# Fitting a minibinder to the helical surface of YciE

Target, the ferritin-like metal-binding protein YciE from Cellulophaga: MKHLTHLLEYQVKDLLDIELQLLQILPKIIFCAKDKYLLKLLHLHLQETTIQSIKIGQVGQVLEILHTTKTSEVMTSLIKQITLFLNKDIKSELKDAGIIAELQKIEYYKIACYDTALSYAKELKLTSITSLLNDTLNQVYEINESLTDLAENHMNKKAANKY

Starting design, a 90-residue minibinder: MTKQEKRFDKQSKFHNKLPQSTFLFLAEVGRNKSKLKKLKKEFKKYLKKADKKLEKKFGDIDDEDDPTLNVFLAIKDVIDVILKEVDKIQ

A model of the two together, with the target as the first chain:
């Protein structure tokens, strides 16, 4: 049976593009951010996104979909949204808080896509792909938890108190 | 355009190659060891150029909050990550 394999391939092609678009915007996000704890997290996030790109690329190699040209339309919309937000003329504390919110939308979308791909790979009993996707999904969960902690324990308070 | 925006625009040529270089590198993994070796040399050359640019353009910047320096340092770290991950694959 090869129909579920085609759904896995579709998800992996989407994830390849998702990671590419994220890698392209993160330097601009770092340029715009001001809070030192946010900048530290963004530096880590860029490094982890690079690792995620390498791992999803390895999955694509195993599936023999190396020359994908698929564009993730959802990711393109999310990137457009954060790009417009970064261009707003607002106080840096509010911009920093909003950056976290926009990044979390992206990370939750990635979680949905990776989780779906992982469930397909498990059903197909593709052990190497399952291992790569699981490691990547765990990394995405960890960064999203860090974004939540920064928002709730620091950034939102900072943005609220600077009026 | 501010001085920092001009620096960021110049850095964009470097930033834009990073995602494509990652995918090109992975496309060669397991296919051709000669091409993989060449791509590793290209990443090391970019890192060497980045170190020289850091010394020339940011050598007298002491402000850790400079947004252009922050971006440049983050990209340098990414190149190191790519080289480490490539070594794990091969």
């Amino acid at each position: 049976m090869k129909h579920l394999t085609h759904l896995l391939e579709y998800q992996v092609k989407d994830l390849l593009d998702i990671e590419l678009q994220l890698l392209q915007i993160l330097p601009k996000i770092i340029f715009c951010a001001k809070d030192k704890y946010l900048l530290k997290l963004l530096h880590l996030h860029l490094q982890e996104t690079t690792i995620q790109s390498i791992k999803i690329g390895q999955v694509g190699q195993v599936l023999e979909i190396l020359h994908t040209t698929k564009t993730s339309e959802v990711m393109t919309s999310l990137i457009k949204q954060i790009t417009l937000f970064l261009n707003k003329d607002i106080k840096s504390e509010l911009k920093d808080a909003g950056i976290i919110a926009e990044l979390q939308k992206i990370e939750y979308y990635k979680i949905a896509c990776y989780d779906t791909a992982l469930s397909y790979a498990k059903e197909l009993k593709l052990t190497s792909i399952t291992s790569l996707l699981n490691d990547t999904l765990n990394q995405v969960y960890e960064i999203n938890e860090s974004l939540t902690d920064l928002a709730e324990n620091h950034m939102n308070k900072k943005a609220a108190n600077k009026y | 355009m501010t001085k920092q925006e001009k620096r960021f625009d110049k850095q964009s040529k470097f930033h834009n190659k990073l995602p494509q270089s990652t995918f090109l590198f992975l496309a060669e993994v397991g296919r051709n060891k000669s091409k993989l070796k060449k791509l590793k040399k290209e990443f090391k050359k970019y890192l060497k150029k980045a170190d020289k640019k850091l010394e020339k353009k940011f050598g007298d910047i002491d402000d850790e909050d400079d947004p252009t320096l922050n971006v440049f340092l983050a990209i340098k770290d990414v190149i190191d990550v790519i080289l480490k991950e490539v070594d794990k694959i091969q």

The site was a largely helical surface of the target, where nonpolar L20, L23, P27, F31, L46, I51 and I54 lay among polar Q24, H43, Q47, T50, Q58 and Q61. The binder faced it with its first and third helices. Structures and binding changes alike were computed and scored, with nothing measured at the bench. Each mutant was made from, and compared with, the current lead, initially the starting design. Edits always refer to binder residues.

## 1. F8M + L26Y

With F8M + L26Y, computed binding went down. In the first helix, F8 had spanned target P27, K28 and F31, whereas methionine reached only F31, which also lost binder E5. Y26 kept target I54 and G57 and added Q58. The narrower coverage at position 8 may have outweighed that gain.

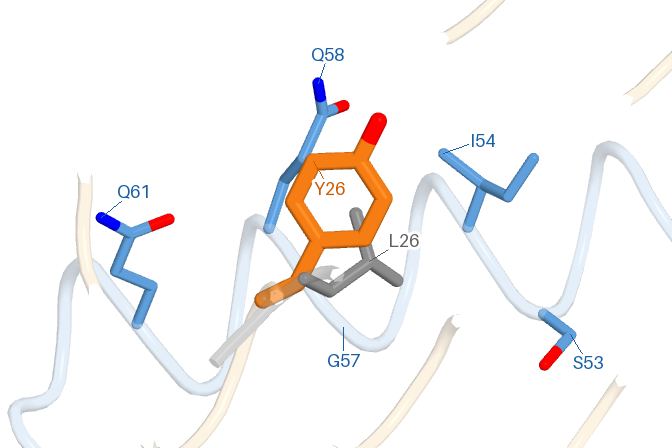
L26Y near target I54, G57 and Q58, with the old side chain gray, the new one orange and target residues blue, as in all close-ups. In every panel, a dashed line is a polar contact in that particular model; the text goes by what most predictions agree on, which may be fewer bonds.

## 2. V71I + D77E

The predicted effect of V71I + D77E was strongly negative. In the third helix, V71 had nestled against target P27, I30 and F31, and D77 against Q47. Each edit added just one carbon, perhaps crowding a close fit, but the mutant could not be placed reliably enough to tell.

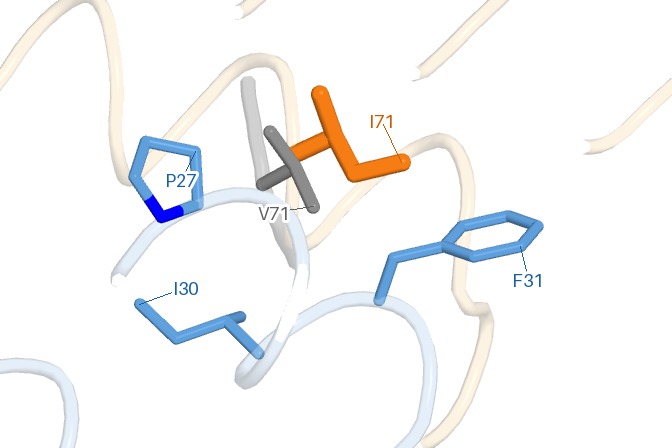
V71I beside target P27, I30 and F31.

## 3. N70L + I89F

N70L + I89F was far superior by the score and became the current lead. Third-helix position 70 exchanged a backbone hydrogen bond to target H43 for a nonpolar contact with L39. In the terminal loop, I89 had met only target Q58, while phenylalanine also reached I54. Binder H15 and N16 gained hydrogen bonds to target L23 and Q24, respectively. Covering more nonpolar surface plausibly helped, though neither edit was isolated.

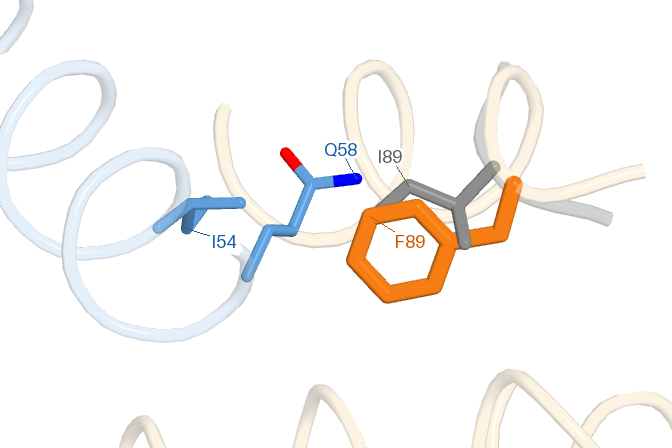
I89F beside target I54 and Q58.

## 4. L73A + A74N

Computed binding fell steeply for L73A + A74N. Binder A74 had rested against target H43, which L73 only grazed. No dependable pose emerged, so the cause remained uncertain. A larger, polar asparagine may have fitted poorly where a methyl group had sufficed.

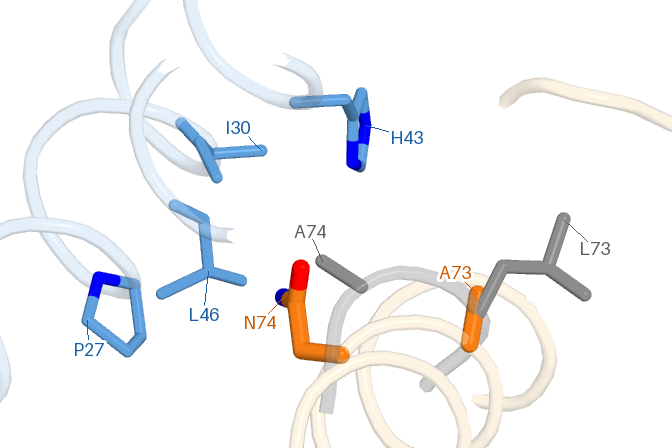
L73A + A74N near target I30, H43 and L46.

## 5. D9N + H15I

D9N + H15I had a positive predicted effect and was carried forward. Both edits lay in the first helix, where position 9 made no lasting target contact before or after. I15 retained histidine's contacts with target L23 and P27, and traded a hydrogen bond to the L23 backbone for one from its own backbone to Q24. Isoleucine probably suited these nonpolar neighbors, although removing the charge at position 9 could also have mattered.

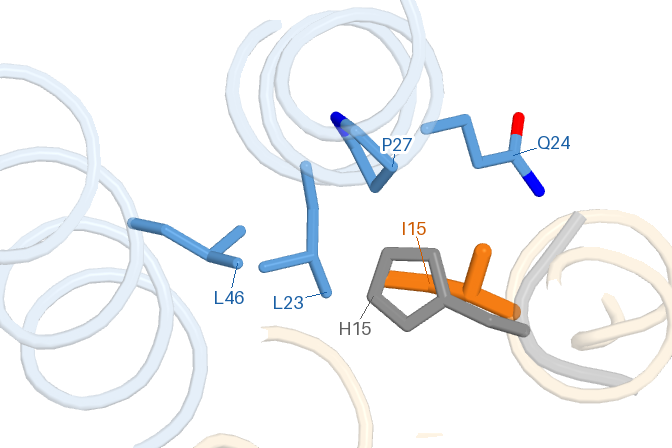
H15I among target L23, Q24, P27 and L46.

## 6. I15H + A27S

By the score, I15H + A27S was far inferior. The binder shifted, and the restored histidine held none of isoleucine's contacts with target L23, Q24 and P27. Binder A27 had lain against target Q61, whereas serine only brushed L16 and L20. Since earlier designs had accommodated H15, the reversal alone was an incomplete explanation.

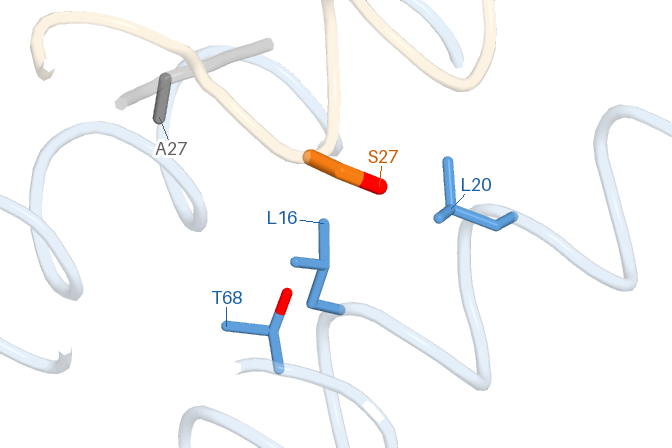
A27S near target L16 and L20, with the old binder laid onto the new pose.

## 7. F23Y + L26A

F23Y + L26A sent computed binding sharply down. Binder F23 had touched target L23, S53 and I54, but in an altered pose tyrosine met L16 and L20. L26 had skimmed target I54, and alanine made only glancing contacts around it. Binder I15 also lost target L23 and Q24. The added hydroxyl, the smaller side chain or both may have unsettled the first helix.

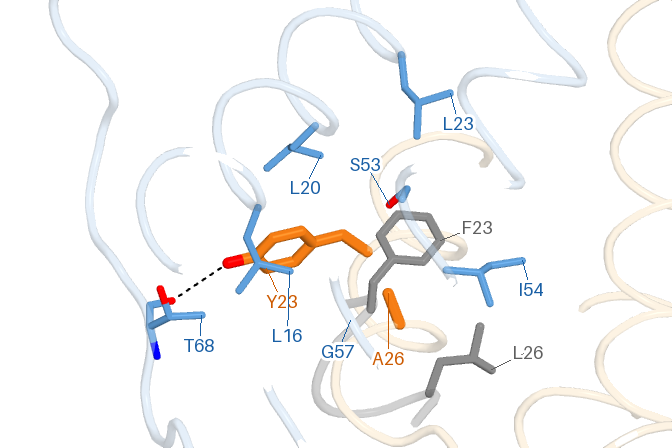
F23Y + L26A near target L16, L20, L23, S53 and I54.

## 8. R31K + E85Q

The predicted effect of R31K + E85Q was neutral, and the current lead stayed. Lysine kept arginine's contact with target Q61. In the third helix, glutamine lay against target I51 and I54 as glutamate had, though binder I82 lost I54. Position 85 seemed to contribute through its shape more than its charge.

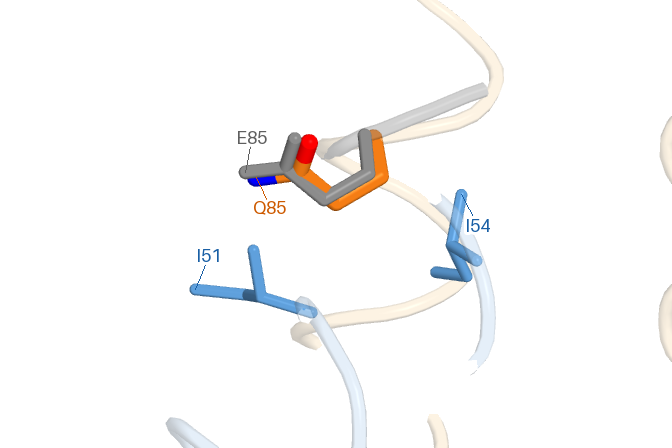
E85Q beside target I51 and I54.

## 9. P19L + L70N

Computed binding rose with P19L + L70N, which became the current lead. Binder P19 had only grazed target L20, whereas leucine settled against L23. The restored N70 kept target L39 and regained the backbone hydrogen bond to H43. As the pose shifted, binder T68 gained target F31 and the L26 backbone bonded to Q61, while I15 lost L23 and Q24. Replacing proline may have eased the first helix into a better fit, but the two edits were not separated.

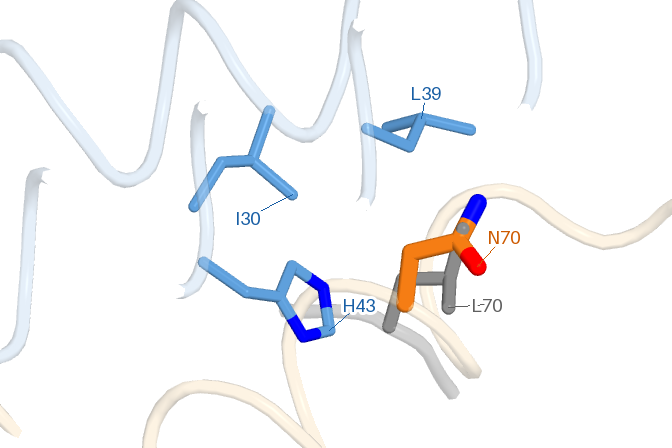
L70N near target I30, L39 and H43.

## 10. N70G + V78A

N70G + V78A had a large negative predicted effect. Glycine preserved the backbone hydrogen bond to target H43 but lost L39. Binder V78 had contacted target L46, while alanine scarcely reached T50. Both edits removed side-chain packing from the third helix, and glycine may also have weakened the helix itself.

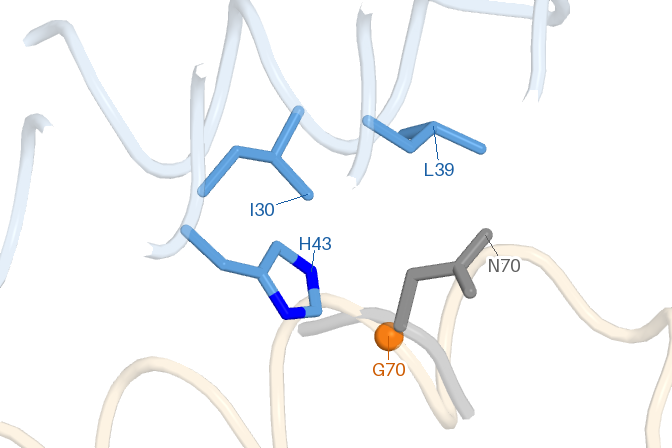
N70G near target I30, L39 and H43.

## 11. L73F + F89L

L73F + F89L proved markedly inferior by the score. Position 73 stayed at the fringe of target H43 despite its new ring. Leucine at 89 lost target I54 and kept only a faint contact with Q58. Binder T68 and N70 also lost target F31 and L39, respectively. Together with mutant 3, this suggested that position 89 benefited from an aromatic ring's reach.

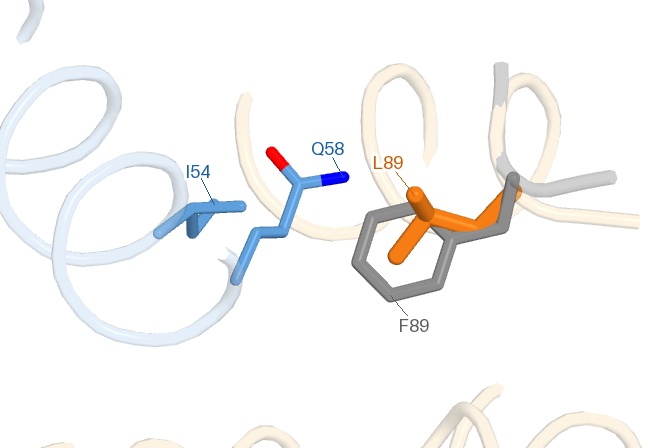
F89L beside target I54 and Q58.

## 12. Q4Y + L19F

Q4Y + L19F left computed binding essentially unchanged and was not kept. In the first helix, Y4 met target F31 just as glutamine had, and F19 met target L23 just as leucine had. The rings found no new partners, which may explain why their bulk brought no benefit.

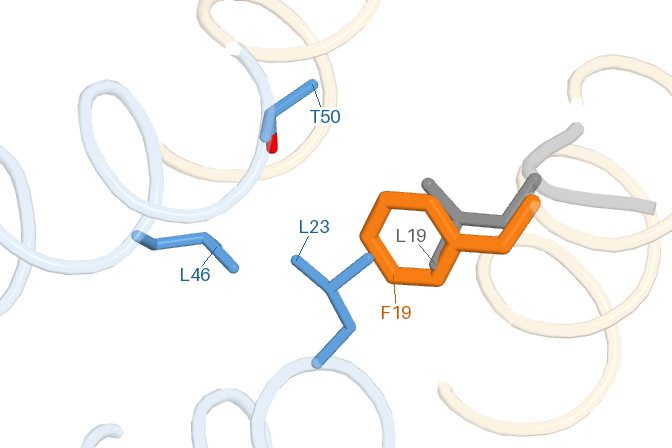
L19F near target L23, L46 and T50.

## 13. D77L + V78F

For D77L + V78F, the predicted effect was heavily negative. Binder D77 and V78 had lain against target Q47 and L46, and the mutant yielded no trustworthy placement. Greater hydrophobicity was not enough, and a ring at 78 may have been too large for the space between the helices.

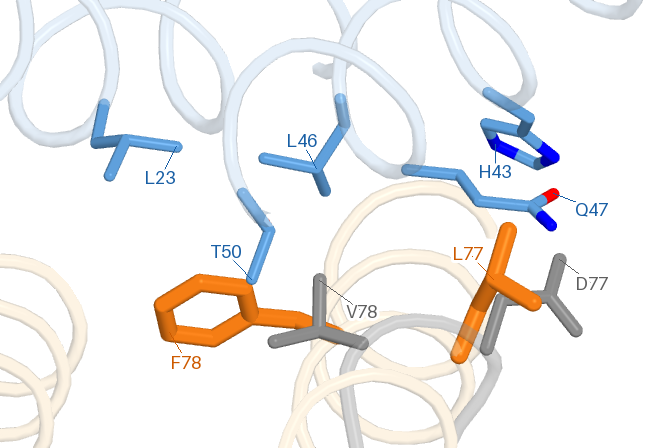
D77L + V78F near target H43, L46, Q47 and T50.

## 14. F8H + V78L

Computed binding declined with F8H + V78L. Histidine held target K28 and F31 but lost P27, as methionine had in mutant 1. Leucine at 78 contacted target T50 in place of L46. Either loss of a nonpolar partner could have accounted for the drop.

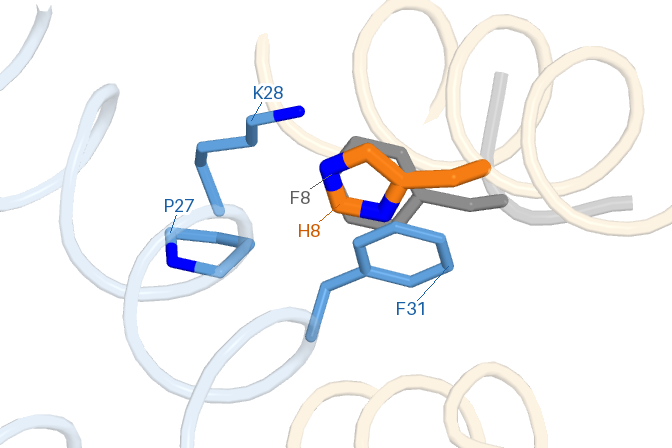
F8H beside target P27, K28 and F31.

## 15. L19T + E42K

L19T + E42K was about level by the score, leaving the current lead in place. Threonine only skimmed target L20 and L23, where leucine had engaged L23. Position 42, in the second helix, stayed off the interface with either charge. Leucine's particular contact thus appeared dispensable, hinting that leaving proline behind had mattered more.

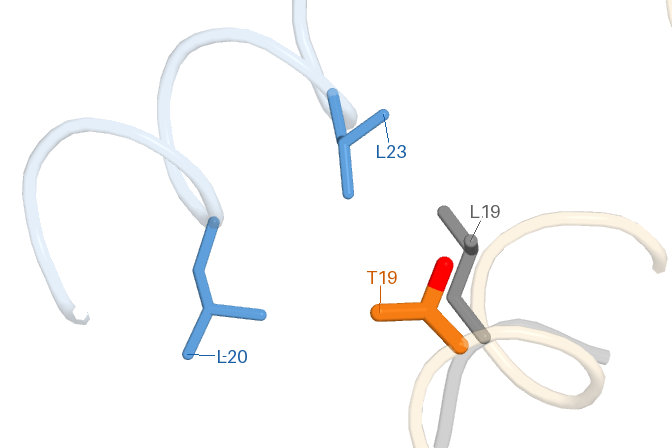
L19T beside target L20 and L23.

## 16. D77V + E85I

The predicted effect of D77V + E85I was negative. V77 still met target Q47, and I85 still met I51 and I54, so local contacts did not explain the result. Farther away, binder S12 gained target Q24, while F8 lost P27 and E5 lost F31. Both new residues branch close to the backbone and may have subtly altered the third helix.

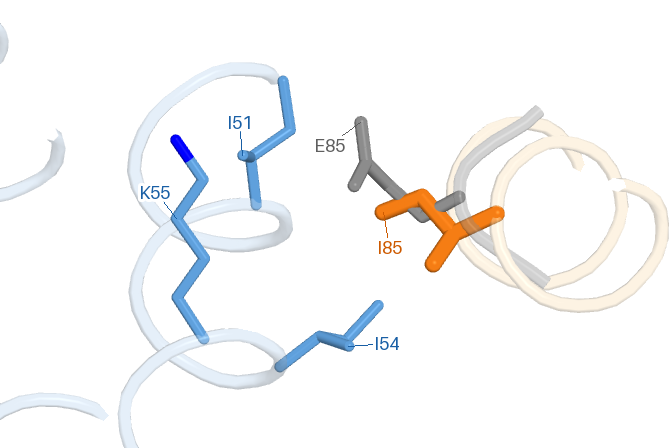
E85I near target I51, I54 and K55.

## 17. V29N + T68M

With V29N + T68M, computed binding dropped substantially. Methionine preserved threonine's contact with target F31. In the first helix, asparagine lost valine's light touch on target Q61, and the hydrogen bond from the binder's L26 backbone to Q61 disappeared. That loosening may have contributed, though it seemed modest for so large a fall.

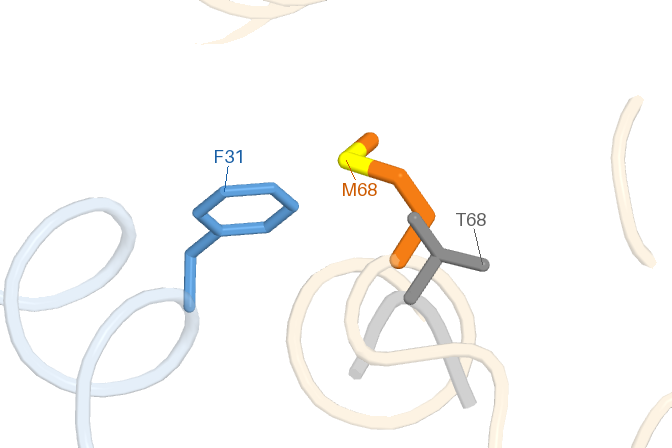
T68M beside target F31.

## What the target favored

Mutant 9 was the best design overall, carrying D9N + H15I + P19L + I89F, with position 70 back at asparagine. It was far superior to the start by the score, and its interface was predicted with confidence.

Final design: MTKQEKRFNKQSKFINKLLQSTFLFLAEVGRNKSKLKKLKKEFKKYLKKADKKLEKKFGDIDDEDDPTLNVFLAIKDVIDVILKEVDKFQ

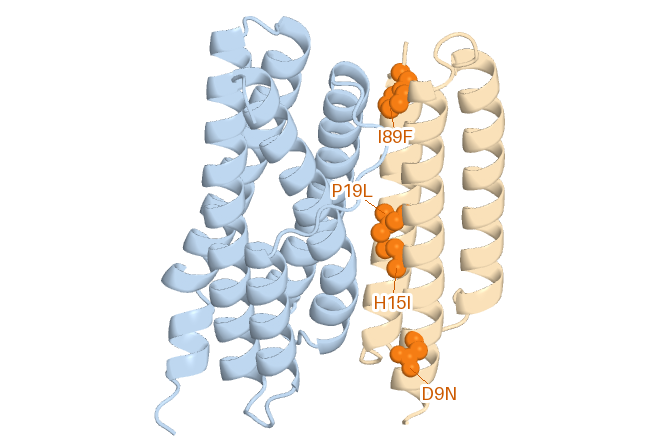
The final complex, with the target pale blue, the binder pale orange and side chains that differ from the start as orange spheres.

Because edits came in pairs, preferences at single positions remained inferences. The predictions favored aromatic rings at both ends of the site, with binder F8 across target P27, K28 and F31, and binder F89 across I54 and Q58. Between them, the first helix did best with nonpolar I15 against target P27, F23 against L20 and S53, and L26 against I54. Binder position 19 accepted leucine, phenylalanine or threonine.

Along the third helix, the predictions favored compact side chains: V71 at target F31, A74 at H43, D77 at Q47 and V78 at L46. Binder position 70 did well with asparagine or leucine reaching target L39, and position 85 with glutamate or glutamine over I51 and I54.

The changes to avoid, by these predictions, were replacing the rings at binder 8, 23 or 89, enlarging 71, 74 or 77, resizing 26 or 78, and trimming 70 to glycine. Added bulk appeared most useful where it reached a new nonpolar partner without crowding the helices.